# Substitutions in a minibinder against a Maricaulis host-attachment protein

The binder covered a surface made mostly of loops on the Maricaulis protein required for attachment to host cells: the N-terminal stretch and a loop bearing an exposed phenylalanine among polar and acidic residues. All structures and binding effects described here came from prediction, with no laboratory testing.

Target sequence, possibly a single domain: MKKALIDTVTWLAAFDGGKALIWHNEGFDDQPNLKLVETLGIDNPPDRDQGEDRPGRFPDPAHGRSAVSETDFHQQAKARFVDDVVEYLNKACAEKKFDRLVVMAPARALGEARSQFSDALAECLIEDPVDVTNEPVDKIEKRLAGLLTG

Starting binder, 86 residues: MDEEELAILILIFAEDDENEELEEFFKELFRSFYREVKEEFRKLKEKYKDPNDKEFRKEFEEYVDRKFEKFLRFFKRRIEKHKEKQ

Computed backbone of the complex, before any changes:
């Protein structure tokens, strides 16, 4: 006899334009226990070029010109990343990996994501317009409990 | 019940202040467990109408078993975190 029974499987996706943390709540609605399922990230050189000693790989910032080009590149990369996160979530939803999804993301990222949520995902989705990608998991759990019970 | 689960029960029933935080967490976690089981019982009662129905009882038992396993795993994780902060 399988014990794969009627227990609502809740995932939480926390993302911004640069990274996504995907969690499975292995606890209860009012006492979550988040276990990491997946980390997605933008593998794009940021304007923080730490540890790279390769001069001339990117244009040196000329006043205004290079800064604008790097800004446009970063914005496009962020938009593509959000699209990639949503594609991952749509696929996981279609594969029945969860019954309910909570998404925590800044309002701008949620705005980008909304047009790309599948109908199936939208039916089991709870949105929370907050960027928690840099918060300790305990604080994310506390916020999740408030959403699921509040 | 294995040795780790027994050790957990012993810690819960230990008499001293060292385990007060774990005991309160156990109570809170059990309350969460109870709340979800009670809600599932309500849903199954609505689905089957008769609590003596064999399929009602089978589904409820399987649900409770899975939830209790989740409860024990969560409490065990909390115990391990508590030990790391000692």
């Amino acid at each position: 006899m399988k014990k794969a029974l009627i227990d609502t499987v809740t995932w939480l996706a926390a993302f911004d334009g640069g990274k996504a943390l995907i969690w499975h709540n292995e606890g209860f609605d009012d006492q979550p226990n988040l276990k990491l399922v997946e980390t997605l990230g933008i593998d794009n050189p940021p304007d923080r070029d730490q540890g790279e000693d390769r001069p001339g790989r990117f244009p040196d910032p000329a006043h205004g010109r290079s800064a604008v080009s790097e800004t446009d590149f970063h914005q496009q990369a962020k938009a593509r990343f959000v699209d990639d996160v949503v594609e991952y979530l749509n696929k996981a939803c279609a594969e029945k990996k969860f019954d309910r999804l909570v998404v925590m993301a800044p309002a701008r990222a949620l705005g980008e994501a909304r047009s790309q949520f599948s109908d199936a995902l939208a039916e089991c989705l709870i949105e929370d317009p907050v960027d928690v990608t840099n918060e300790p998991v305990d604080k994310i759990e506390k916020r999740l409990a408030g959403l699921l019970t509040g | 019940m294995d040795e780790e689960e027994l050790a957990i029960l012993i810690l819960i029933f230990a008499e001293d202040d060292e385990n007060e935080e774990l005991e309160e967490f156990f109570k809170e976690l059990f309350r969460s467990f109870y709340r979800e089981v009670k809600e599932e019982f309500r849903k199954l009662k609505e689905k089957y109408k008769d609590p003596n129905d064999k399929e009602f009882r089978k589904e409820f038992e399987e649900y409770v078993d899975r939830k209790f396993e989740k409860f024990l795993r969560f409490f065990k994780r909390r115990i391990e975190k508590h030990k790391e902060k000692q």

The binder's second helix (including positions 25 to 47) and third helix (including 55 to 81) faced the target. Each design was made from, and compared with, the best design so far. Substitutions came in threes, so no individual effect was isolated. Residues are the binder's unless marked as the target's.

## Phenylalanine 25 to glutamine, tyrosine 63 to phenylalanine, lysine 67 to asparagine

Predicted affinity decreased sharply, and no reliable complex emerged. Phe25 had grazed target Gln31, Tyr63 had rested on target Ile6, and Lys67 had paired with target Asp7. Neutral asparagine could not preserve that salt bridge, although its share of the loss was unclear.

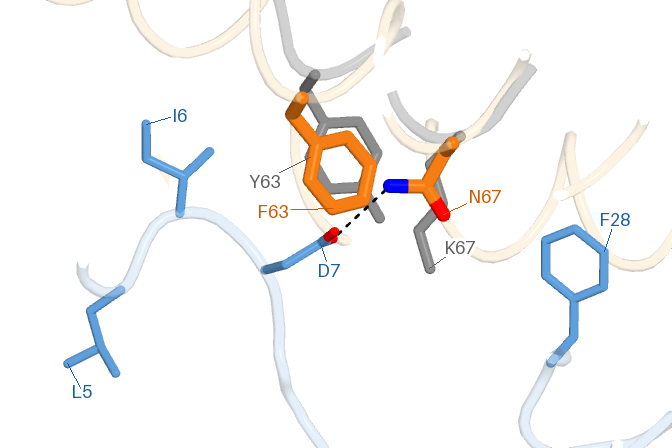
Tyrosine 63 to phenylalanine and lysine 67 to asparagine near target Ile6 and Asp7, with old side chains gray, new ones orange and target residues blue. Dashes in these pictures mark polar contacts in a single prediction; a bond that most other predictions lack is treated as absent in the text.

## Arginine 35 to leucine, glutamate 40 to serine, lysine 81 to tyrosine

The modelled interaction became much weaker, with the binder's placement uncertain. Arg35 had formed a salt bridge with target Asp30, whereas Glu40 only brushed target Ile6 and Lys81 had no consistent partner. Putting uncharged leucine opposite the aspartate was the likeliest cost.

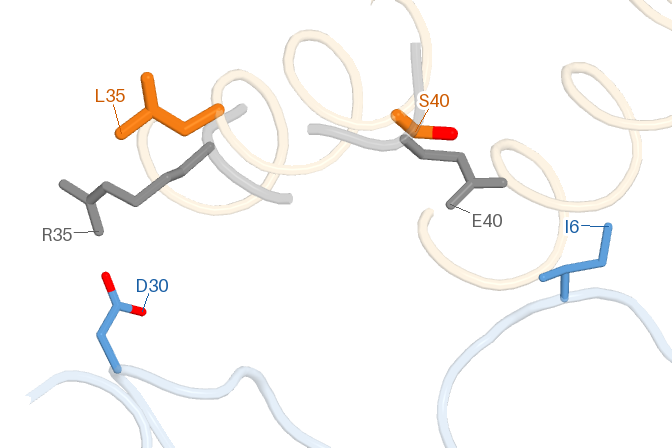
Arginine 35 to leucine and glutamate 40 to serine, overlaid on the earlier pose, with target Ile6 and Asp30.

## Glutamate 62 to arginine, phenylalanine 74 to leucine, arginine 77 to tyrosine

Predicted affinity was far lower, and the complex could not be modelled confidently. Glu62 had lain against target Met1 and Leu5, Phe74 had covered the target loop at Gly27, Phe28 and Gln31 to Asn33, and Arg77 had hydrogen-bonded to target Asn33. Altering two neighbors on that loop together may have loosened it from the binder.

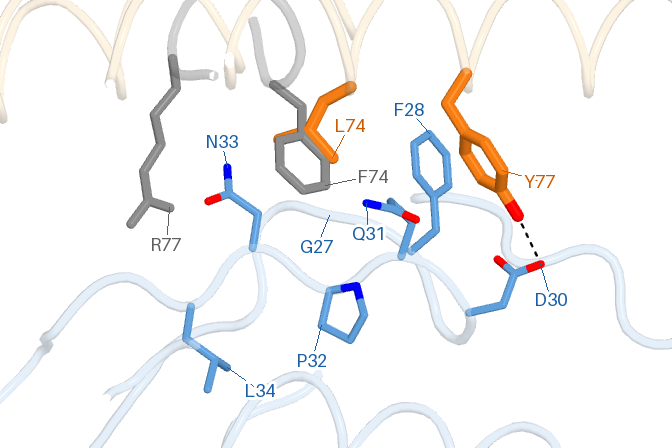
Phenylalanine 74 to leucine and arginine 77 to tyrosine beside target Phe28, Gln31 and Asn33.

## Leucine 29 to methionine, glutamate 62 to proline, glutamate 69 to tryptophan

This design had much lower predicted affinity and no dependable pose. Leu29 had touched target Phe28 and Gln31, while Glu69 had no regular contact. Proline lacks a backbone amide hydrogen, so it may have distorted the third helix where Glu62 had met the target's N-terminus.

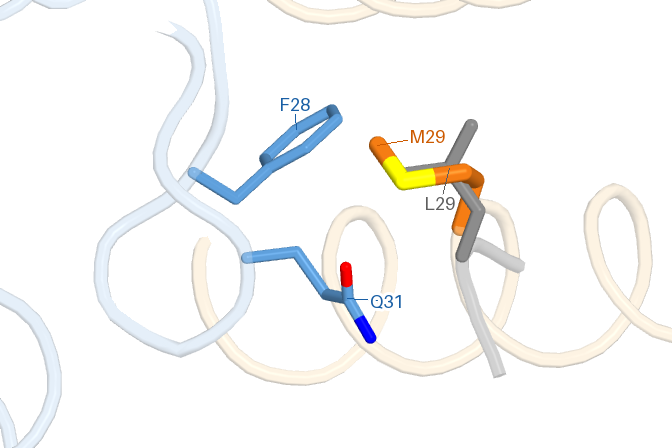
Leucine 29 to methionine beside target Phe28 and Gln31.

## Glutamate 36 to aspartate, glutamate 59 to arginine, lysine 81 to alanine

A large decrease in predicted affinity followed, leaving the binding position unresolved. Only Glu36 had made steady contacts, lying on target Phe28 and hydrogen-bonding to the backbone of target Asp29 despite their like charges. The shorter aspartate possibly kept the repulsion while losing the packing.

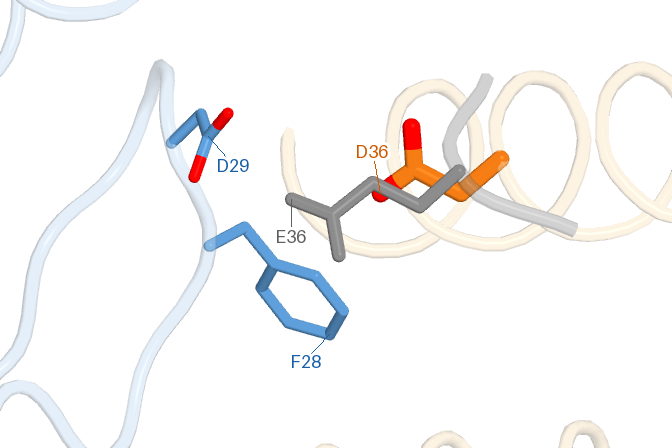
Glutamate 36 to aspartate, overlaid on the earlier pose, with target Phe28 and Asp29.

## Glutamate 36 to valine, lysine 76 to glutamine, isoleucine 79 to leucine

The modelled interaction again weakened greatly, without a credible complex. Positions 76 and 79 had no lasting target contacts, which pointed tentatively to position 36. Valine removed the like charge near target Asp29, but it is short, branched and less suited to a helix. The starting binder remained the best design so far.

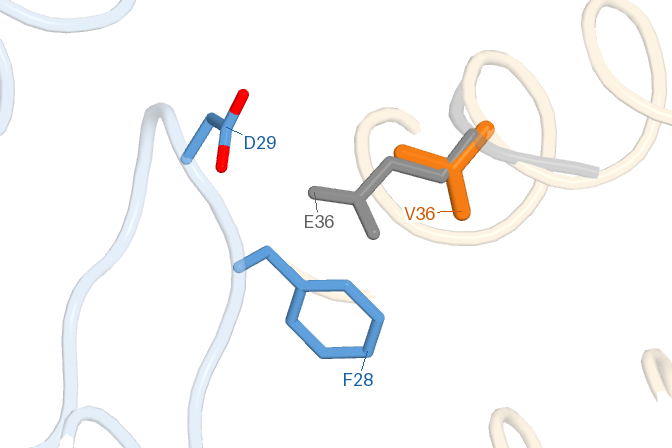
Valine in place of glutamate 36, overlaid on the earlier pose, near target Phe28 and Asp29.

## Leucine 29 to valine, lysine 47 to glutamate, arginine 73 to aspartate

Predicted affinity increased, and all three substitutions were carried forward. Val29 kept Leu29's contact with target Gln31 but not with target Phe28. The other two positions had lacked partners; now Glu47 touched target Met1 and Asp73 sat near the like-charged target Glu26. Tyr63 shifted from target Ile6 to Leu5, joined there by Leu44 and Glu59. Better enclosure of this hydrophobic leucine may have outweighed the repulsion.

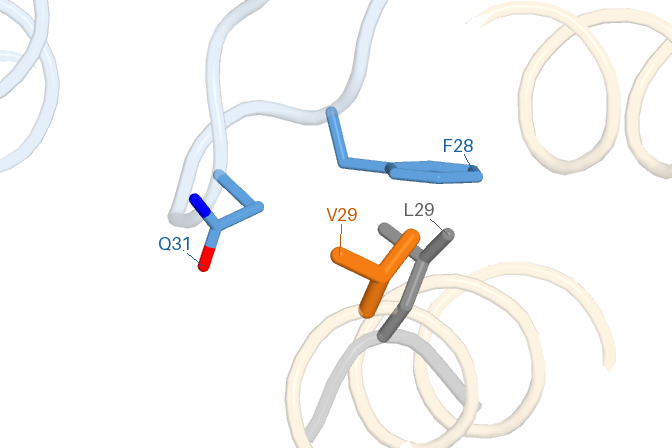
Leucine 29 to valine next to target Phe28 and Gln31.

## Leucine 44 to methionine, aspartate 73 to arginine, phenylalanine 74 to glutamine

Predicted affinity was lower. Arg73 turned the repulsion with target Glu26 into a salt bridge, and Gln74 hydrogen-bonded to the backbone of target Gln31 and Pro32. However, position 74 no longer covered target Gly27 or Phe28, Met44 left target Leu5, and salt bridges shifted elsewhere. The new polar contacts apparently did not repay the lost packing.

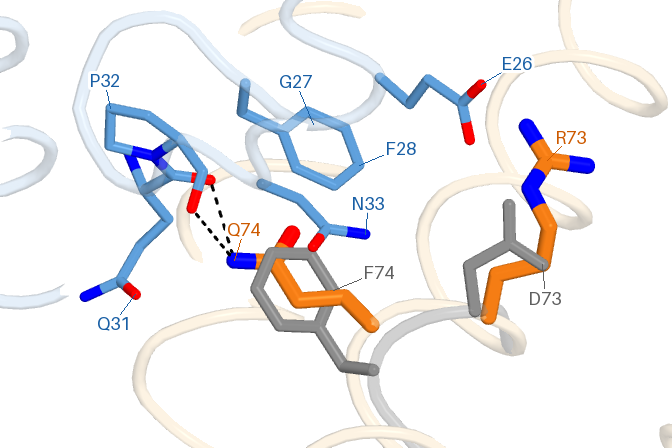
Phenylalanine 74 to glutamine and aspartate 73 to arginine, with target Glu26, Phe28, Gln31 and Pro32.

## Lysine 43 to valine, tyrosine 63 to arginine, phenylalanine 74 to asparagine

The modelled interaction got weaker. Val43 gained a contact with target Ile6, and Arg63 lay there too, whereas Tyr63 had covered target Leu5. Leu44 and Glu59 also lost that leucine. Asn74 hydrogen-bonded to the backbone of target Gln31 but gave up target Phe28. As in the previous design, reduced cover of both hydrophobic residues was a plausible cause.

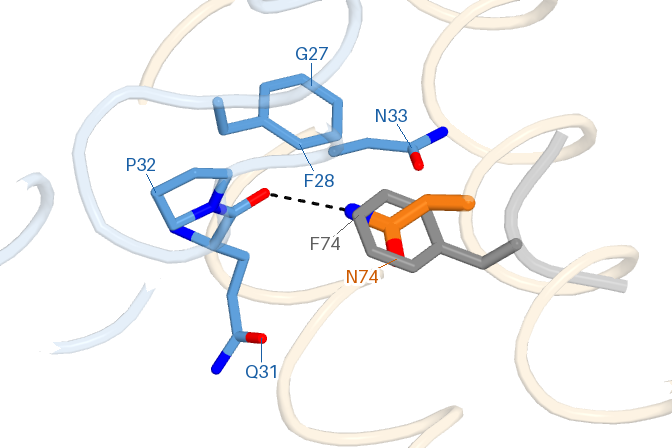
Phenylalanine 74 to asparagine beside target Phe28, Gln31 and Asn33.

## Glutamate 36 to glutamine, glutamate 59 to valine, tyrosine 63 to tryptophan

Predicted affinity decreased steeply, and no trustworthy pose was found. Glutamine preserved the length with which Glu36 had reached target Phe28, so reach alone could not explain this result. Glu59 and Tyr63 had both bordered target Leu5, where branched valine and bulky tryptophan may have fitted poorly.

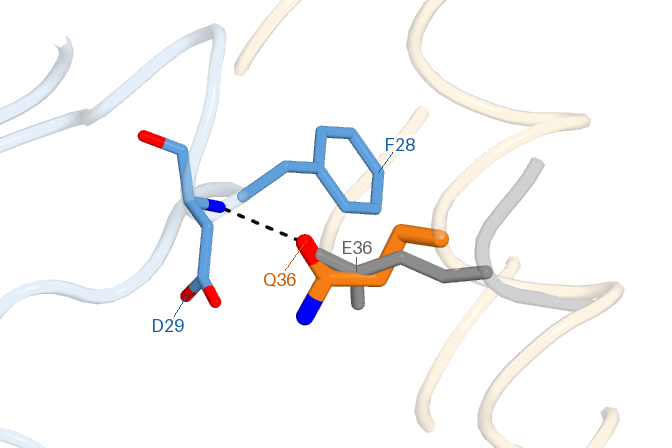
Glutamate 36 to glutamine near target Phe28 and Asp29.

## Glutamate 40 to alanine, lysine 67 to asparagine, phenylalanine 74 to leucine

Predicted affinity was much higher, making this the best design so far. Ala40 still touched target Leu5, without Glu40's backbone hydrogen bond. Asn67 kept Lys67's contact with target Phe28, while Arg66 took over the salt bridge to target Asp7. Leu74 covered less of the loop than phenylalanine but retained target Phe28, Gln31 and Asn33.

Val29 also regained target Phe28, and Glu36 lost its close approach to target Asp29. Preserved hydrophobic cover with less repulsion may explain the gain. Asn67 and Leu74 had each appeared in much weaker predictions, so their value seemed to depend on context.

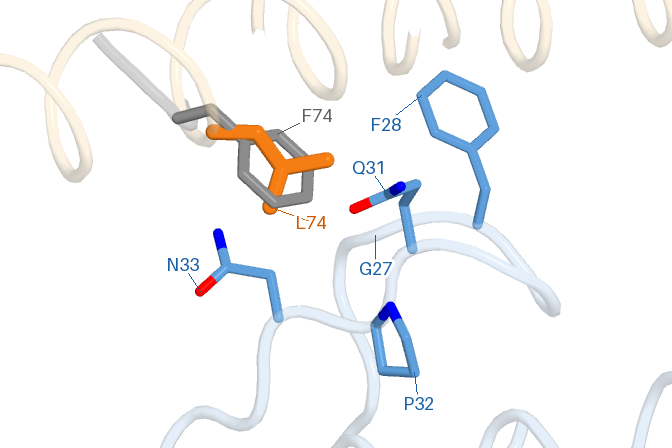
Phenylalanine 74 to leucine against target Phe28, Gln31 and Asn33.

## Leucine 44 to glutamate, arginine 66 to lysine, lysine 70 to leucine

The modelled interaction was far weaker and its geometry uncertain. Leu44 had touched target Leu5, Arg66 had paired with target Asp7, and Lys70 had lain along target Glu26 to Phe28. Adding a charge beside the leucine and removing a positive one near the acidic loop could both have been costly.

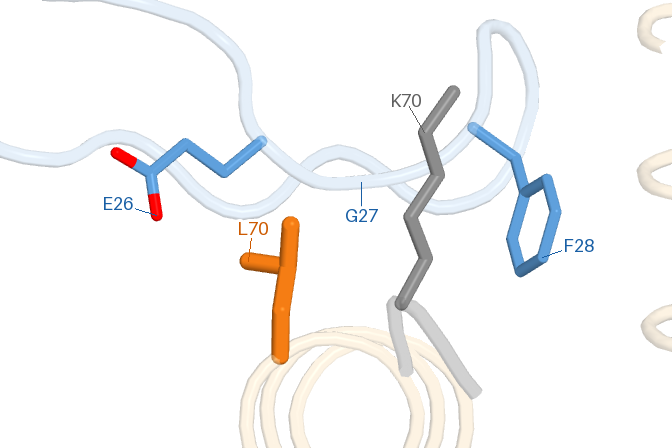
Lysine 70 to leucine, overlaid on the earlier pose, with target Glu26, Gly27 and Phe28.

## Glutamate 36 to isoleucine, phenylalanine 60 to leucine, asparagine 67 to phenylalanine

Predicted affinity decreased greatly, with no convincing complex. Glu36 and Asn67 had both flanked target Phe28, while Phe60 had only skimmed target Leu5. Branched isoleucine and an added aromatic ring may have crowded the site around target Phe28.

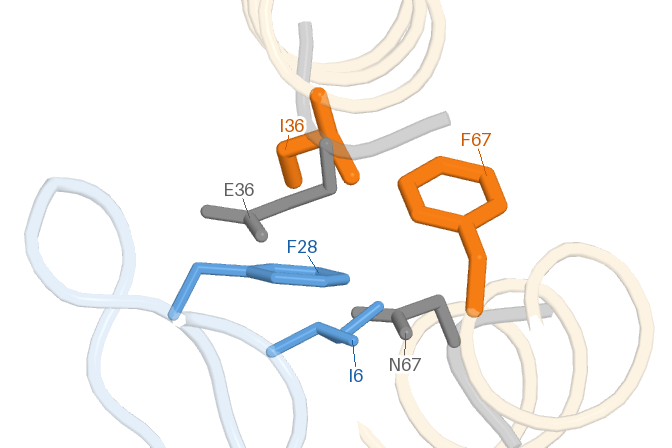
Glutamate 36 to isoleucine and asparagine 67 to phenylalanine, with target Ile6 and Phe28.

## Phenylalanine 25 to leucine, valine 29 to proline, glutamate 55 to proline

Predicted affinity was essentially unchanged, and the substitutions were not kept. Leu25 lost a marginal contact with target Gln31, Pro29 only grazed the target Phe28 and Gln31 that valine had packed against, and position 55 stayed free of the target. Tolerance of two prolines suggested that these positions were peripheral.

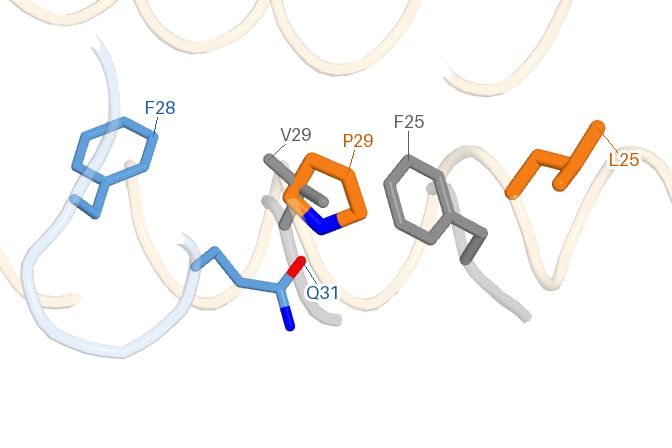
Valine 29 to proline and phenylalanine 25 to leucine near target Phe28 and Gln31.

## Leucine 44 to alanine, tyrosine 63 to phenylalanine, phenylalanine 71 to methionine

The modelled interaction got stronger, and this became the best design so far. Like their predecessors, Ala44 and Phe63 touched target Leu5, and Met71 touched target Phe28. Phe60 now packed against target Leu5 as Ala40 left it, while Glu47 and Arg66 hydrogen-bonded to the backbone of target Ala4 and Leu5, respectively. The smaller side chains may have let the target's N-terminal stretch settle more closely.

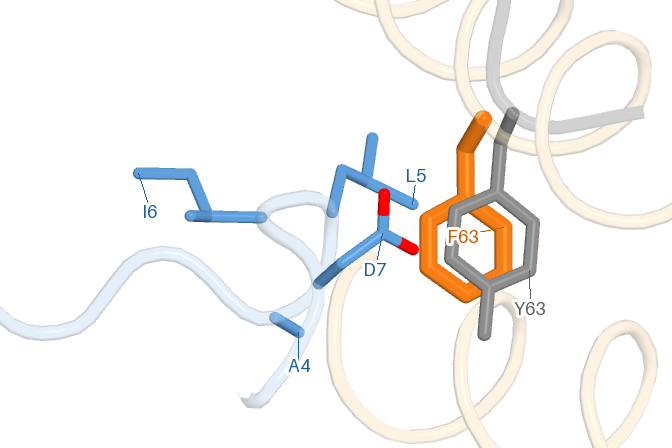
Tyrosine 63 to phenylalanine beside target Ala4 to Asp7.

## Phenylalanine 41 to tyrosine, leucine 74 to phenylalanine, arginine 77 to threonine

Predicted affinity was much lower. Position 41 still had no steady target contact, and Phe74 added target Gly27 and Pro32 to leucine's contacts. Thr77, however, only brushed target Lys35, whereas Arg77 had hydrogen-bonded to target Asn33 and the Pro32 backbone and paired with target Glu141. Losing that network probably mattered, despite new contacts from Asp73 to target Asn33 and Lys35.

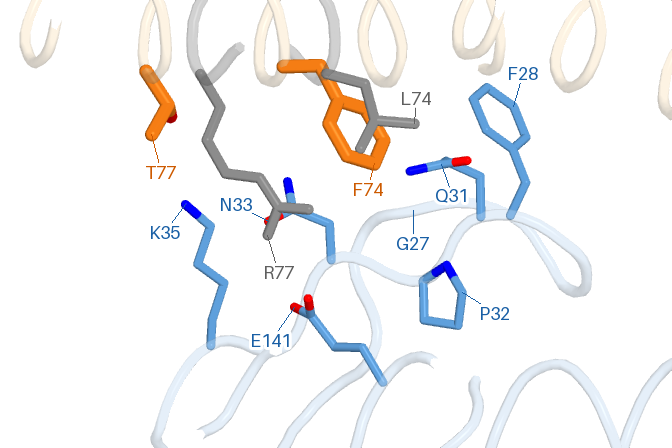
Leucine 74 to phenylalanine and arginine 77 to threonine, with target Phe28, Asn33, Lys35 and Glu141.

## Final design and the target's preferences

The best design overall carried Val29, Ala40, Ala44, Glu47, Phe63, Asn67, Met71, Asp73 and Leu74. Its interface was confidently modelled, and its predicted affinity was far higher than the starting binder's.

Final sequence: MDEEELAILILIFAEDDENEELEEFFKEVFRSFYREVKEAFRKAKEEYKDPNDKEFRKEFEEFVDRNFEKMLDLFKRRIEKHKEKQ

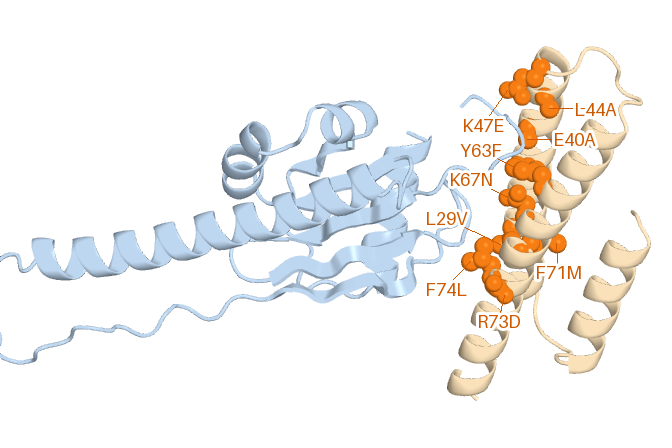
The final complex, with the target pale blue, the binder pale orange and side chains differing from the start as orange spheres.

The predictions favored enclosing two hydrophobic target residues. Target Leu5 took small Ala44 and aromatic Phe56, Phe60 and Phe63. Target Phe28 took nonpolar Phe33, Met71 and Leu74, bordered by Ser32, Glu36, Asn67 and Lys70.

Around these sites, long basic side chains met the target's acids: Arg35 at target Asp30, Arg66 and Lys70 at target Asp7, and Arg77 at target Glu141, with hydrogen bonds to target Pro32 and Asn33. Glu47 and Glu59 held the target's N-terminal stretch near its Lys3.

Although no substitution was tested alone, the predictions argued against polar residues at 74, charges at 44 or 63, and replacing Glu36, Arg77 or the other basic residues at these contacts.